The binder covered a stretch of β-sheet, its flanking loops and a neighbouring helix on a polyketide cyclase/dehydrase/lipid transport protein from an unclassified Cellulomonas. All structures and binding effects described here were predicted by computation, and none was measured.

Target sequence: MTLSMGTARWYEKLESRWGARQNPVAPPAPDLSPIQTHAARDVAASRADVWAAYTTHGCDDEAGWCQHIVGAPTSGVGARHVHLGEEAPPYGLRTVVYVEVVAQQEGHWITLQAHAGAWDHEETWQFTDTGDGRTTVTITGRHRRPHLPERSDVLRSTLHQVALTALDGLADRVEGRA

The starting minibinder had 68 residues, with an N-terminal loop leading into three helices: GFPFFKDDKEYVVENFVSVAYYVSKATDSKKNIRKIVKIVKKEIKKIDDEKLVDKAVKELQKMLKKKS

Modelled complex:
Amino acid sequence: MTLSMGTARWYEKLESRWGARQNPVAPPAPDLSPIQTHAARDVAASRADVWAAYTTHGCDDEAGWCQHIVGAPTSGVGARHVHLGEEAPPYGLRTVVYVEVVAQQEGHWITLQAHAGAWDHEETWQFTDTGDGRTTVTITGRHRRPHLPERSDVLRSTLHQVALTALDGLADRVEGRA
Amino acid sequence: GFPFFKDDKEYVVENFVSVAYYVSKATDSKKNIRKIVKIVKKEIKKIDDEKLVDKAVKELQKMLKKKS
Repeated sequence: MTLSMGTARWYEKLESRWGARQNPVAPPAPDLSPIQTHAARDVAASRADVWAAYTTHGCDDEAGWCQHIVGAPTSGVGARHVHLGEEAPPYGLRTVVYVEVVAQQEGHWITLQAHAGAWDHEETWQFTDTGDGRTTVTITGRHRRPHLPERSDVLRSTLHQVALTALDGLADRVEGRA
Repeated sequence: GFPFFKDDKEYVVENFVSVAYYVSKATDSKKNIRKIVKIVKKEIKKIDDEKLVDKAVKELQKMLKKKS
């Protein structure tokens, strides 16, 4: 699966428009080496239940994580959503991410292309039966490194924690329903 | 959700405006574009920088000029 190739042109267009205002001289070429992440968690529910929880999120414009359909199709490959997350530091804004489903095998795995400004990445969620009615959920990600001063290992650690938080959220939703 | 690594109001606003831009390119539905612009505008207005917010709002409004 090829990561980050399809999103570079969108990033360059928007960054150039804003970057010229903030940085009147052209910035050096960004480091586009991918940052790779891997996170996994065991969930006390069947693969079908975990998949259903992942794919049937509710939307609440006032609070909580939700997704907004922004095009057809509404599900499956080619589906396009905007995810609205929880408030995040330093300014308390809710995270907003544009997402496209680029590939899936229903009930087993789904690959998303995600864009949030200077950030883009491709991530795959995998749902694997471990026996005994439990599921291992794995997120692998390949993140285009943004033009930021932080070192790649610091960025990777932070992105890893984001993935763990997402896994915890899914587990809480599924296990809370049981 | 994507973390904000940088304590830089302009960088944060750029991330938000870019999402609205992706939506404006992903759909010809004026209703969907208005919905996402409203969401993004609500969030960026939390930033205590009137000049930056006004600039970003103008960029968002340009996205609403698309034919539906």

The first candidate, p.Gly1Ser + p.Glu14Asp + p.Ile39Ala + p.Ala56Gly, ranked far lower than the start. In helix 2, Ile39 had rested against target His68 and Leu84; the small alanine met target Trp65 instead as the binder shifted. Lost packing and a helix-loosening glycine in helix 3 may both have contributed.

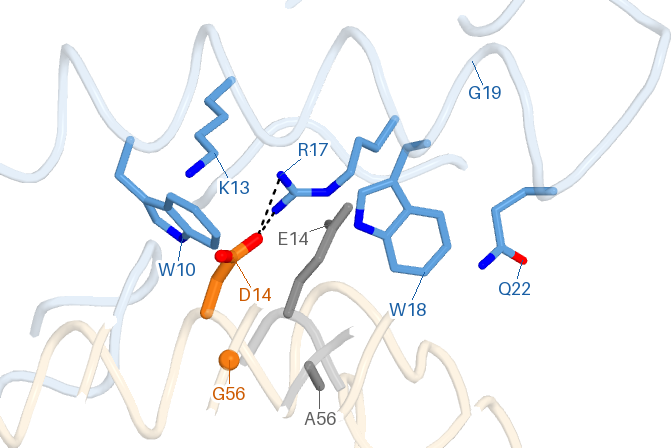
Mutations p.Glu14Asp + p.Ala56Gly, with old side chains gray, new ones orange, and target residues including Trp10, Arg17 and Trp18 blue. The close-ups each come from a single predicted structure, whose polar contacts are dashed; the description keeps to bonds found in a majority of the models.

In helix 1, p.Tyr21Asn + p.Tyr22Lys ranked higher and became the incumbent, the design on which the next mutations were made. Asn21 reached target Tyr11, where tyrosine had lacked a stable partner, and Lys22 preserved the contacts with target Tyr98 and His115. The repositioned binder also formed a salt bridge from Glu14 to target Arg17.

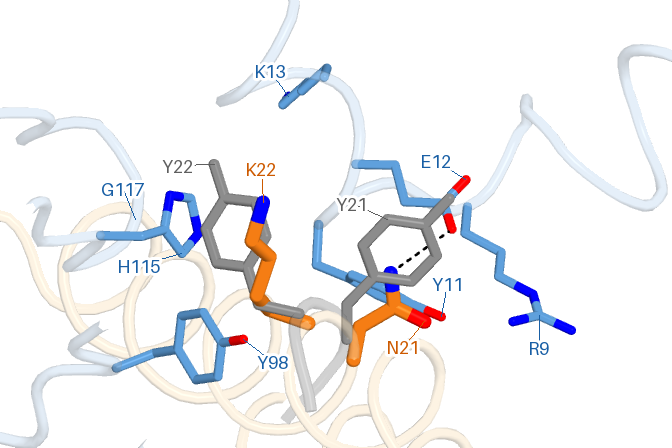
Mutations p.Tyr21Asn + p.Tyr22Lys with target Tyr11, Tyr98 and His115.

With p.Ile47Phe + p.Ala56Glu, the design ranked far worse. Ile47, just past helix 2, had lain against target Tyr91 and Leu93, while Ala56 had grazed target Trp10. The candidate could not be placed reliably, so neither the bulk nor the charge could be singled out.

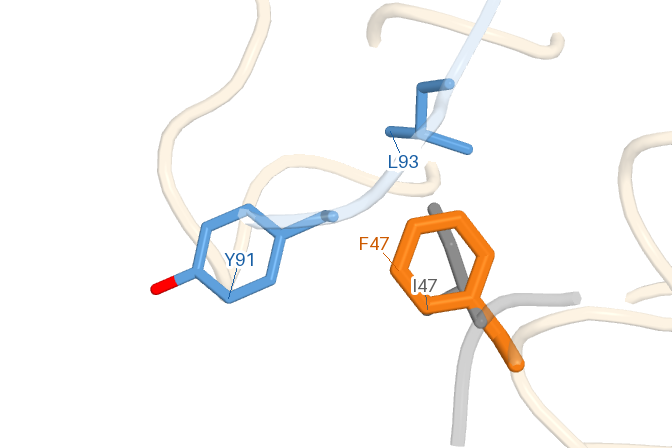
Mutation p.Ile47Phe with target Tyr91 and Leu93.

Candidate p.Val19Phe + p.Asn21Tyr + p.Lys22Trp + p.Met63Leu ranked far lower. Midway along helix 1, Val19 had fitted against target Val96 and Ala116; phenylalanine spread across the sheet but left Ala116. Tyr21 and, in helix 3, Leu63 both lost target Tyr11, while Trp22 kept the lysine's partners.

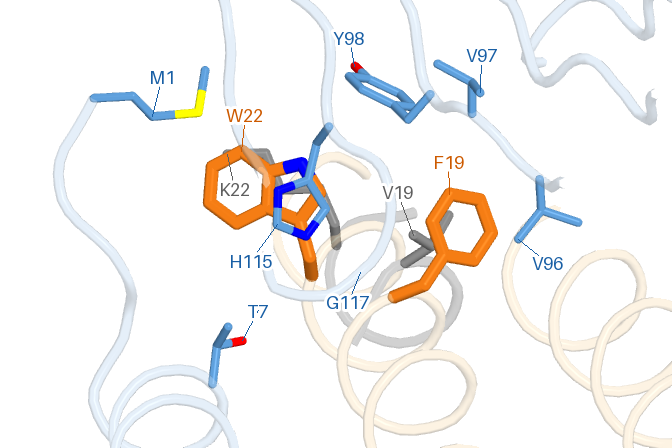
Mutations p.Val19Phe + p.Lys22Trp with target Val96, Val97, Tyr98 and His115.

The combination p.Phe4Tyr + p.Phe16Tyr + p.Ile36Val + p.Glu59Leu ranked about level and was set aside. The new hydroxyls allowed Tyr4 in the N-terminal loop to hydrogen-bond to target Glu150, and Tyr16 in helix 1 to the target's Arg94 backbone. Losses elsewhere, including the salt bridge from binder Lys46 to target Glu87, may have offset these gains.

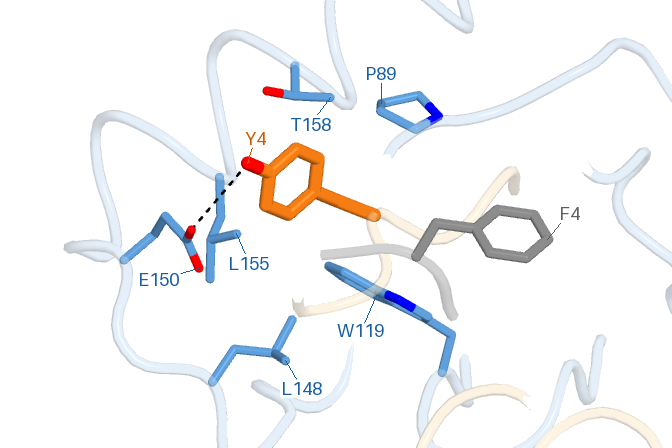
Mutation p.Phe4Tyr with target Glu150, Leu155 and Thr158, the old binder superposed on the new pose.

Next, p.Gly1Ser + p.Val12Tyr + p.Asn32Gln + p.Lys35Glu ranked better and replaced the incumbent. In helix 1, Tyr12 extended the valine's contact with target Tyr91 to Leu93 and Thr95. In helix 2, the longer Gln32 exchanged a hydrogen bond to the target's Ile69 backbone for bonds to its Gln67 and its His68 and Val70 backbones. Glu35 kept the bond to target Gln67 and added one to Trp65. Either helix could have supplied the gain.

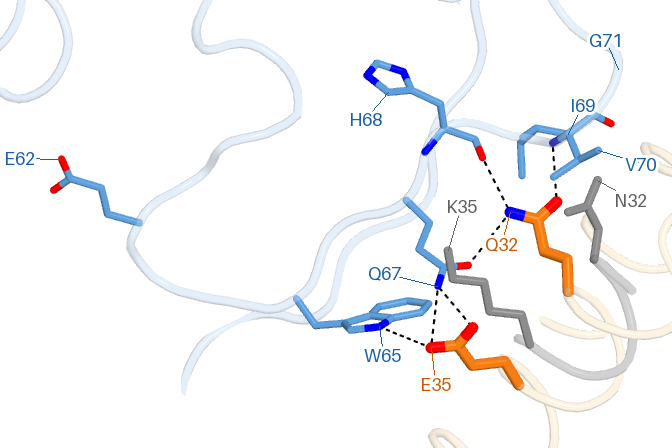
Mutations p.Asn32Gln + p.Lys35Glu with target Trp65, Gln67, His68 and Val70.

The pair p.Lys22Asn + p.Glu35Lys ranked lower than this new incumbent. The shorter Asn22 held target Tyr98 but no longer reached His115, and the restored Lys35 lacked the glutamate's hydrogen bonds to target Trp65 and Gln67. Both losses plausibly mattered.

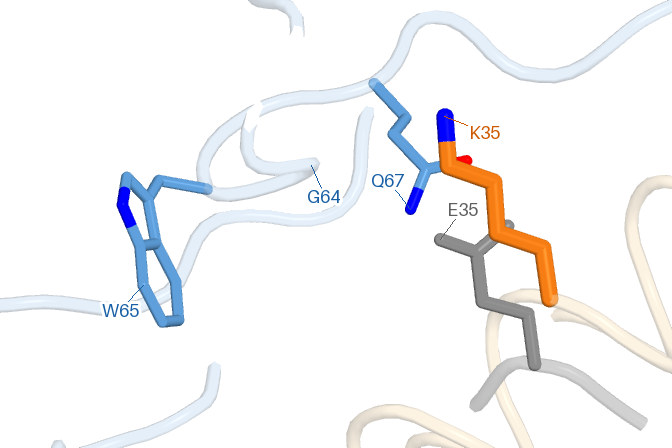
Mutation p.Glu35Lys with target Gly64, Trp65 and Gln67.

Candidate p.Val23Leu + p.Ala26Ile + p.Val40Leu + p.Glu43Lys ranked far worse and yielded no dependable placement. Late in helix 1, Val23 and Ala26 had both sat against target Tyr98, where larger side chains may not have fitted. In helix 2, Glu43 had hydrogen-bonded to the backbone of target Arg94, whose positive charge could repel a lysine.

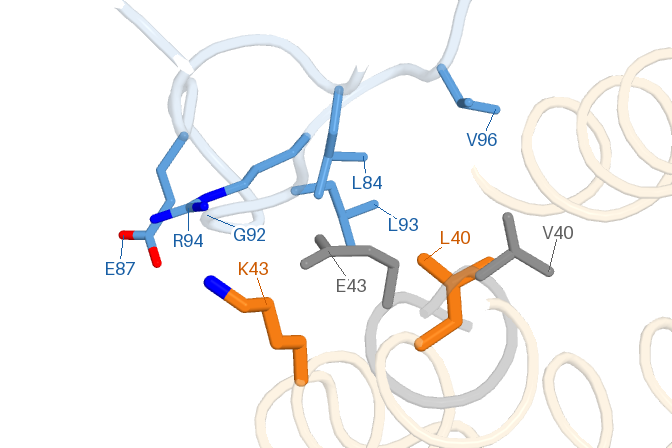
Mutations p.Val40Leu + p.Glu43Lys with target Leu84, Arg94 and Val96, the candidate superposed on the earlier pose.

The ranking was essentially unchanged by p.Phe4Tyr + p.Ile39Val, and the incumbent stayed. Tyr4 gave up the phenylalanine's contact with target Trp119 without finding a lasting replacement. Val39 retained target Trp65 and Leu84, suggesting that a smaller branched side chain sufficed.

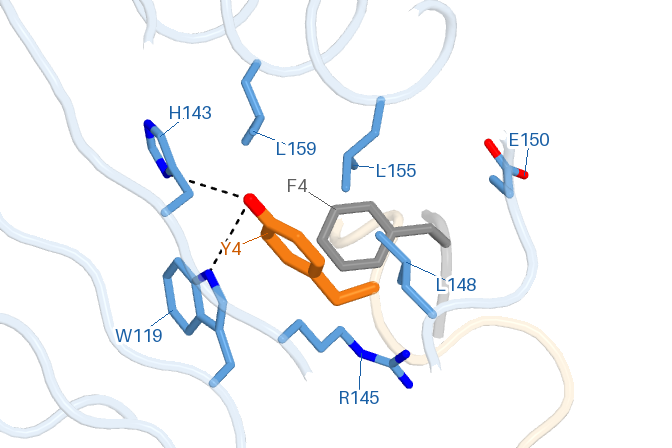
Mutation p.Phe4Tyr with target Trp119, Leu148 and Glu150.

With p.Phe2Ala + p.Val23Leu, the candidate ranked far lower. Removing the ring at position 2 cost the loop a contact with target Trp119. Val23 had nestled among target Ile69, Val82 and Tyr98, but leucine kept only Ile69, hinting that shape mattered beyond hydrophobicity.

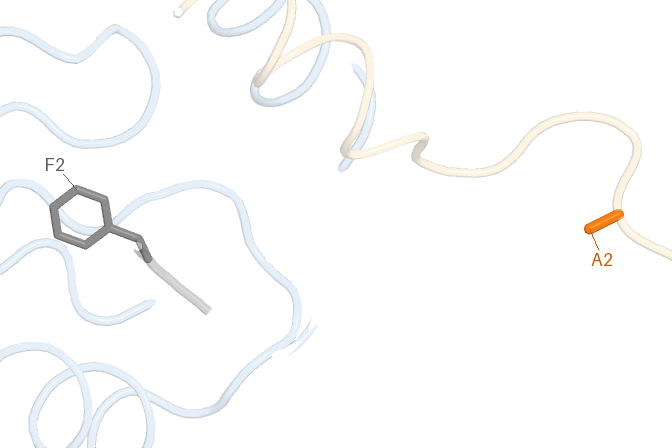
Mutation p.Phe2Ala, the old binder superposed on the new pose, with no target residue near enough to draw.

Candidate p.Phe4Tyr + p.Phe16Tyr ranked roughly alongside the incumbent and was not kept. Tyr16 again bonded to the target's Arg94 backbone but left its Thr95, while Tyr4 moved from target Trp119 to Ala88, apparently an even exchange overall.

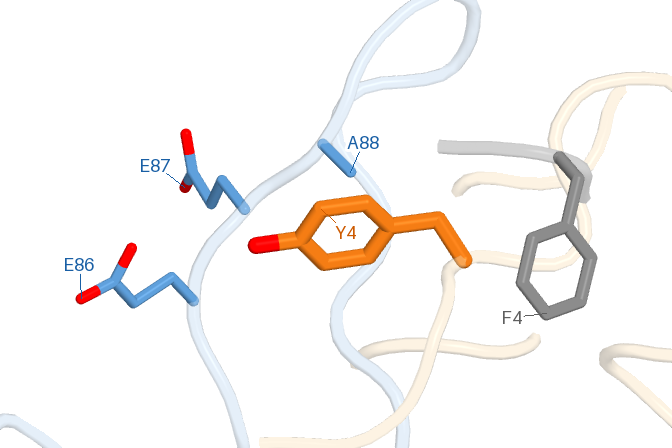
Mutation p.Phe4Tyr with target Glu86, Glu87 and Ala88, the old binder superposed on the new pose.

The pair p.Lys6Leu + p.Lys55Tyr ranked about the same, leaving the incumbent in place. Leu6 gave a previously unengaged loop position hydrophobic contact with target Thr95 and Trp119. In helix 3, however, Tyr55 lost the lysine's contact with target Trp10, perhaps cancelling the benefit.

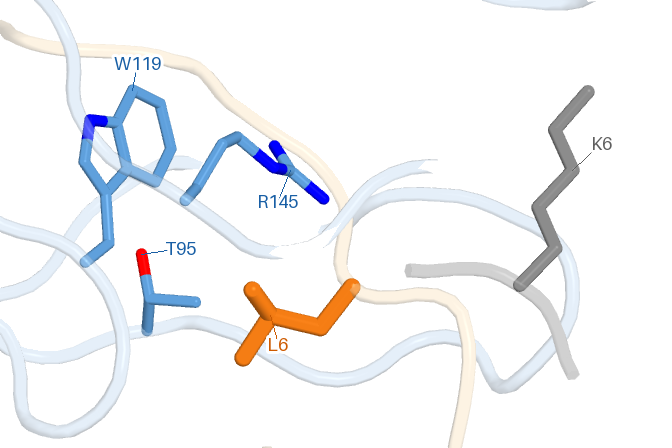
Mutation p.Lys6Leu with target Thr95, Trp119 and Arg145, the old binder superposed on the new pose.

Candidate p.Phe4Tyr + p.Asp8Asn + p.Phe16Tyr + p.Ile39Val ranked higher and became the incumbent. Tyr4 left target Trp119 to lie against Leu148 and Leu155 and hydrogen-bond to Glu150, while binder Pro3 settled onto target Thr95, Ala116 and Trp119. Tyr16 bonded to the target's Arg94 backbone, and Val39 kept target Trp65. Only p.Asp8Asn had not appeared in the level-ranking candidates, yet Asn8 had no persistent partner. It may have helped rearrange the loop, but the contacts did not settle this.

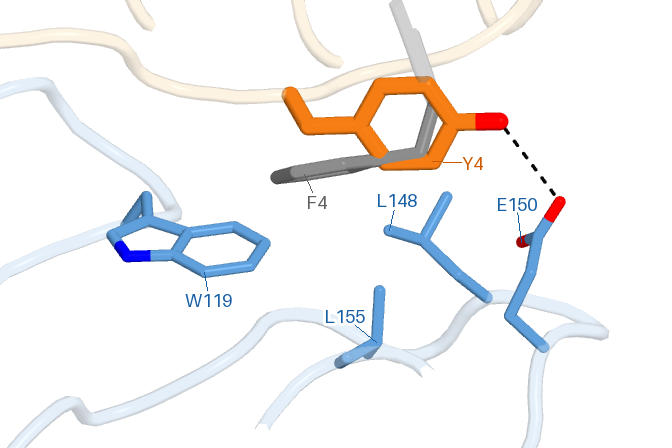
Mutation p.Phe4Tyr with target Trp119, Leu148, Glu150 and Leu155, the old binder superposed on the new pose.

The combination p.Pro3Asn + p.Glu43Leu + p.Leu52Arg + p.Ala56Leu ranked worse. Asn3 traded the proline's largely hydrophobic seat for backbone hydrogen bonds to target Glu86 and Leu93, and nonpolar Leu43 lost the bond to target Arg94. In helix 3, Leu56 gained target Trp10, but Arg52 left it for probably repulsive neighbours, target Arg17 and Arg21.

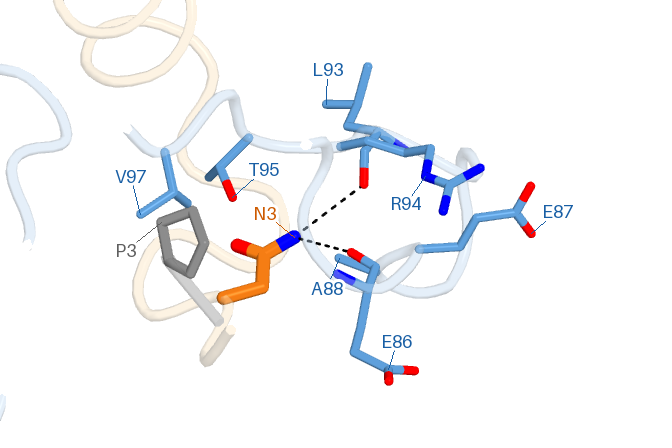
Mutation p.Pro3Asn with target Glu86, Leu93, Thr95 and Val97.

With p.Val19Phe + p.Lys46Trp, the design ranked far lower. Phe19 again lost target Ala116, and Trp46 in helix 2 kept target Leu93 but could not replace the lysine's salt bridge to Glu87. The binder shifted and Pro3 lost packing, consistent with excess bulk at the interface.

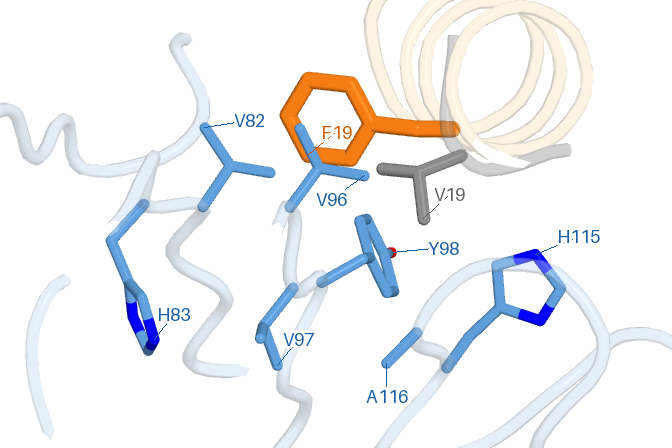
Mutation p.Val19Phe with target Val82, Val96, Val97 and Ala116.

The best design overall carried p.Gly1Ser + p.Phe4Tyr + p.Asp8Asn + p.Val12Tyr + p.Phe16Tyr + p.Tyr21Asn + p.Tyr22Lys + p.Asn32Gln + p.Lys35Glu + p.Ile39Val. It ranked far higher than the start, with a confidently predicted interface.

Final sequence: SFPYFKDNKEYYVENYVSVANKVSKATDSKKQIREIVKVVKKEIKKIDDEKLVDKAVKELQKMLKKKS

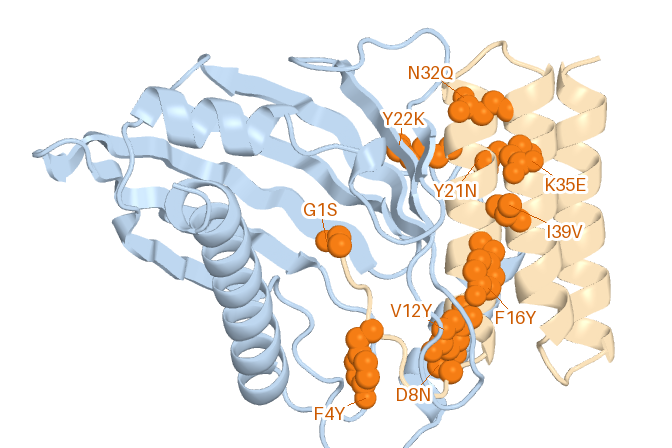
The final complex, with the target pale blue, the binder pale orange and side chains differing from the start as orange spheres.

Mutations always came in groups, so the preferences at single positions remained inferences. Along helix 1, the predictions favored compact valines at 19 and 23 against the sheet, tyrosine at 12 and an aromatic at 16 along the target's Tyr91 to Thr95 loop, and a long side chain such as lysine at 22 spanning target Tyr98 and His115. In the N-terminal loop, they favored Pro3 on target Trp119, and Tyr4 near target Glu150 only in combination with other changes.

In helix 2, they favored polar residues with matching partners: Gln32 and Glu35 along target Trp65 to Val70, Glu43 at target Arg94, and Lys46 opposite target Glu87, supported by branched hydrophobics at 39 and nearby 47. They disfavored candidates that enlarged 19 or 23, trimmed 39 to alanine, removed the acid at 43 or the base at 46, or brought positive charge near the target's arginines.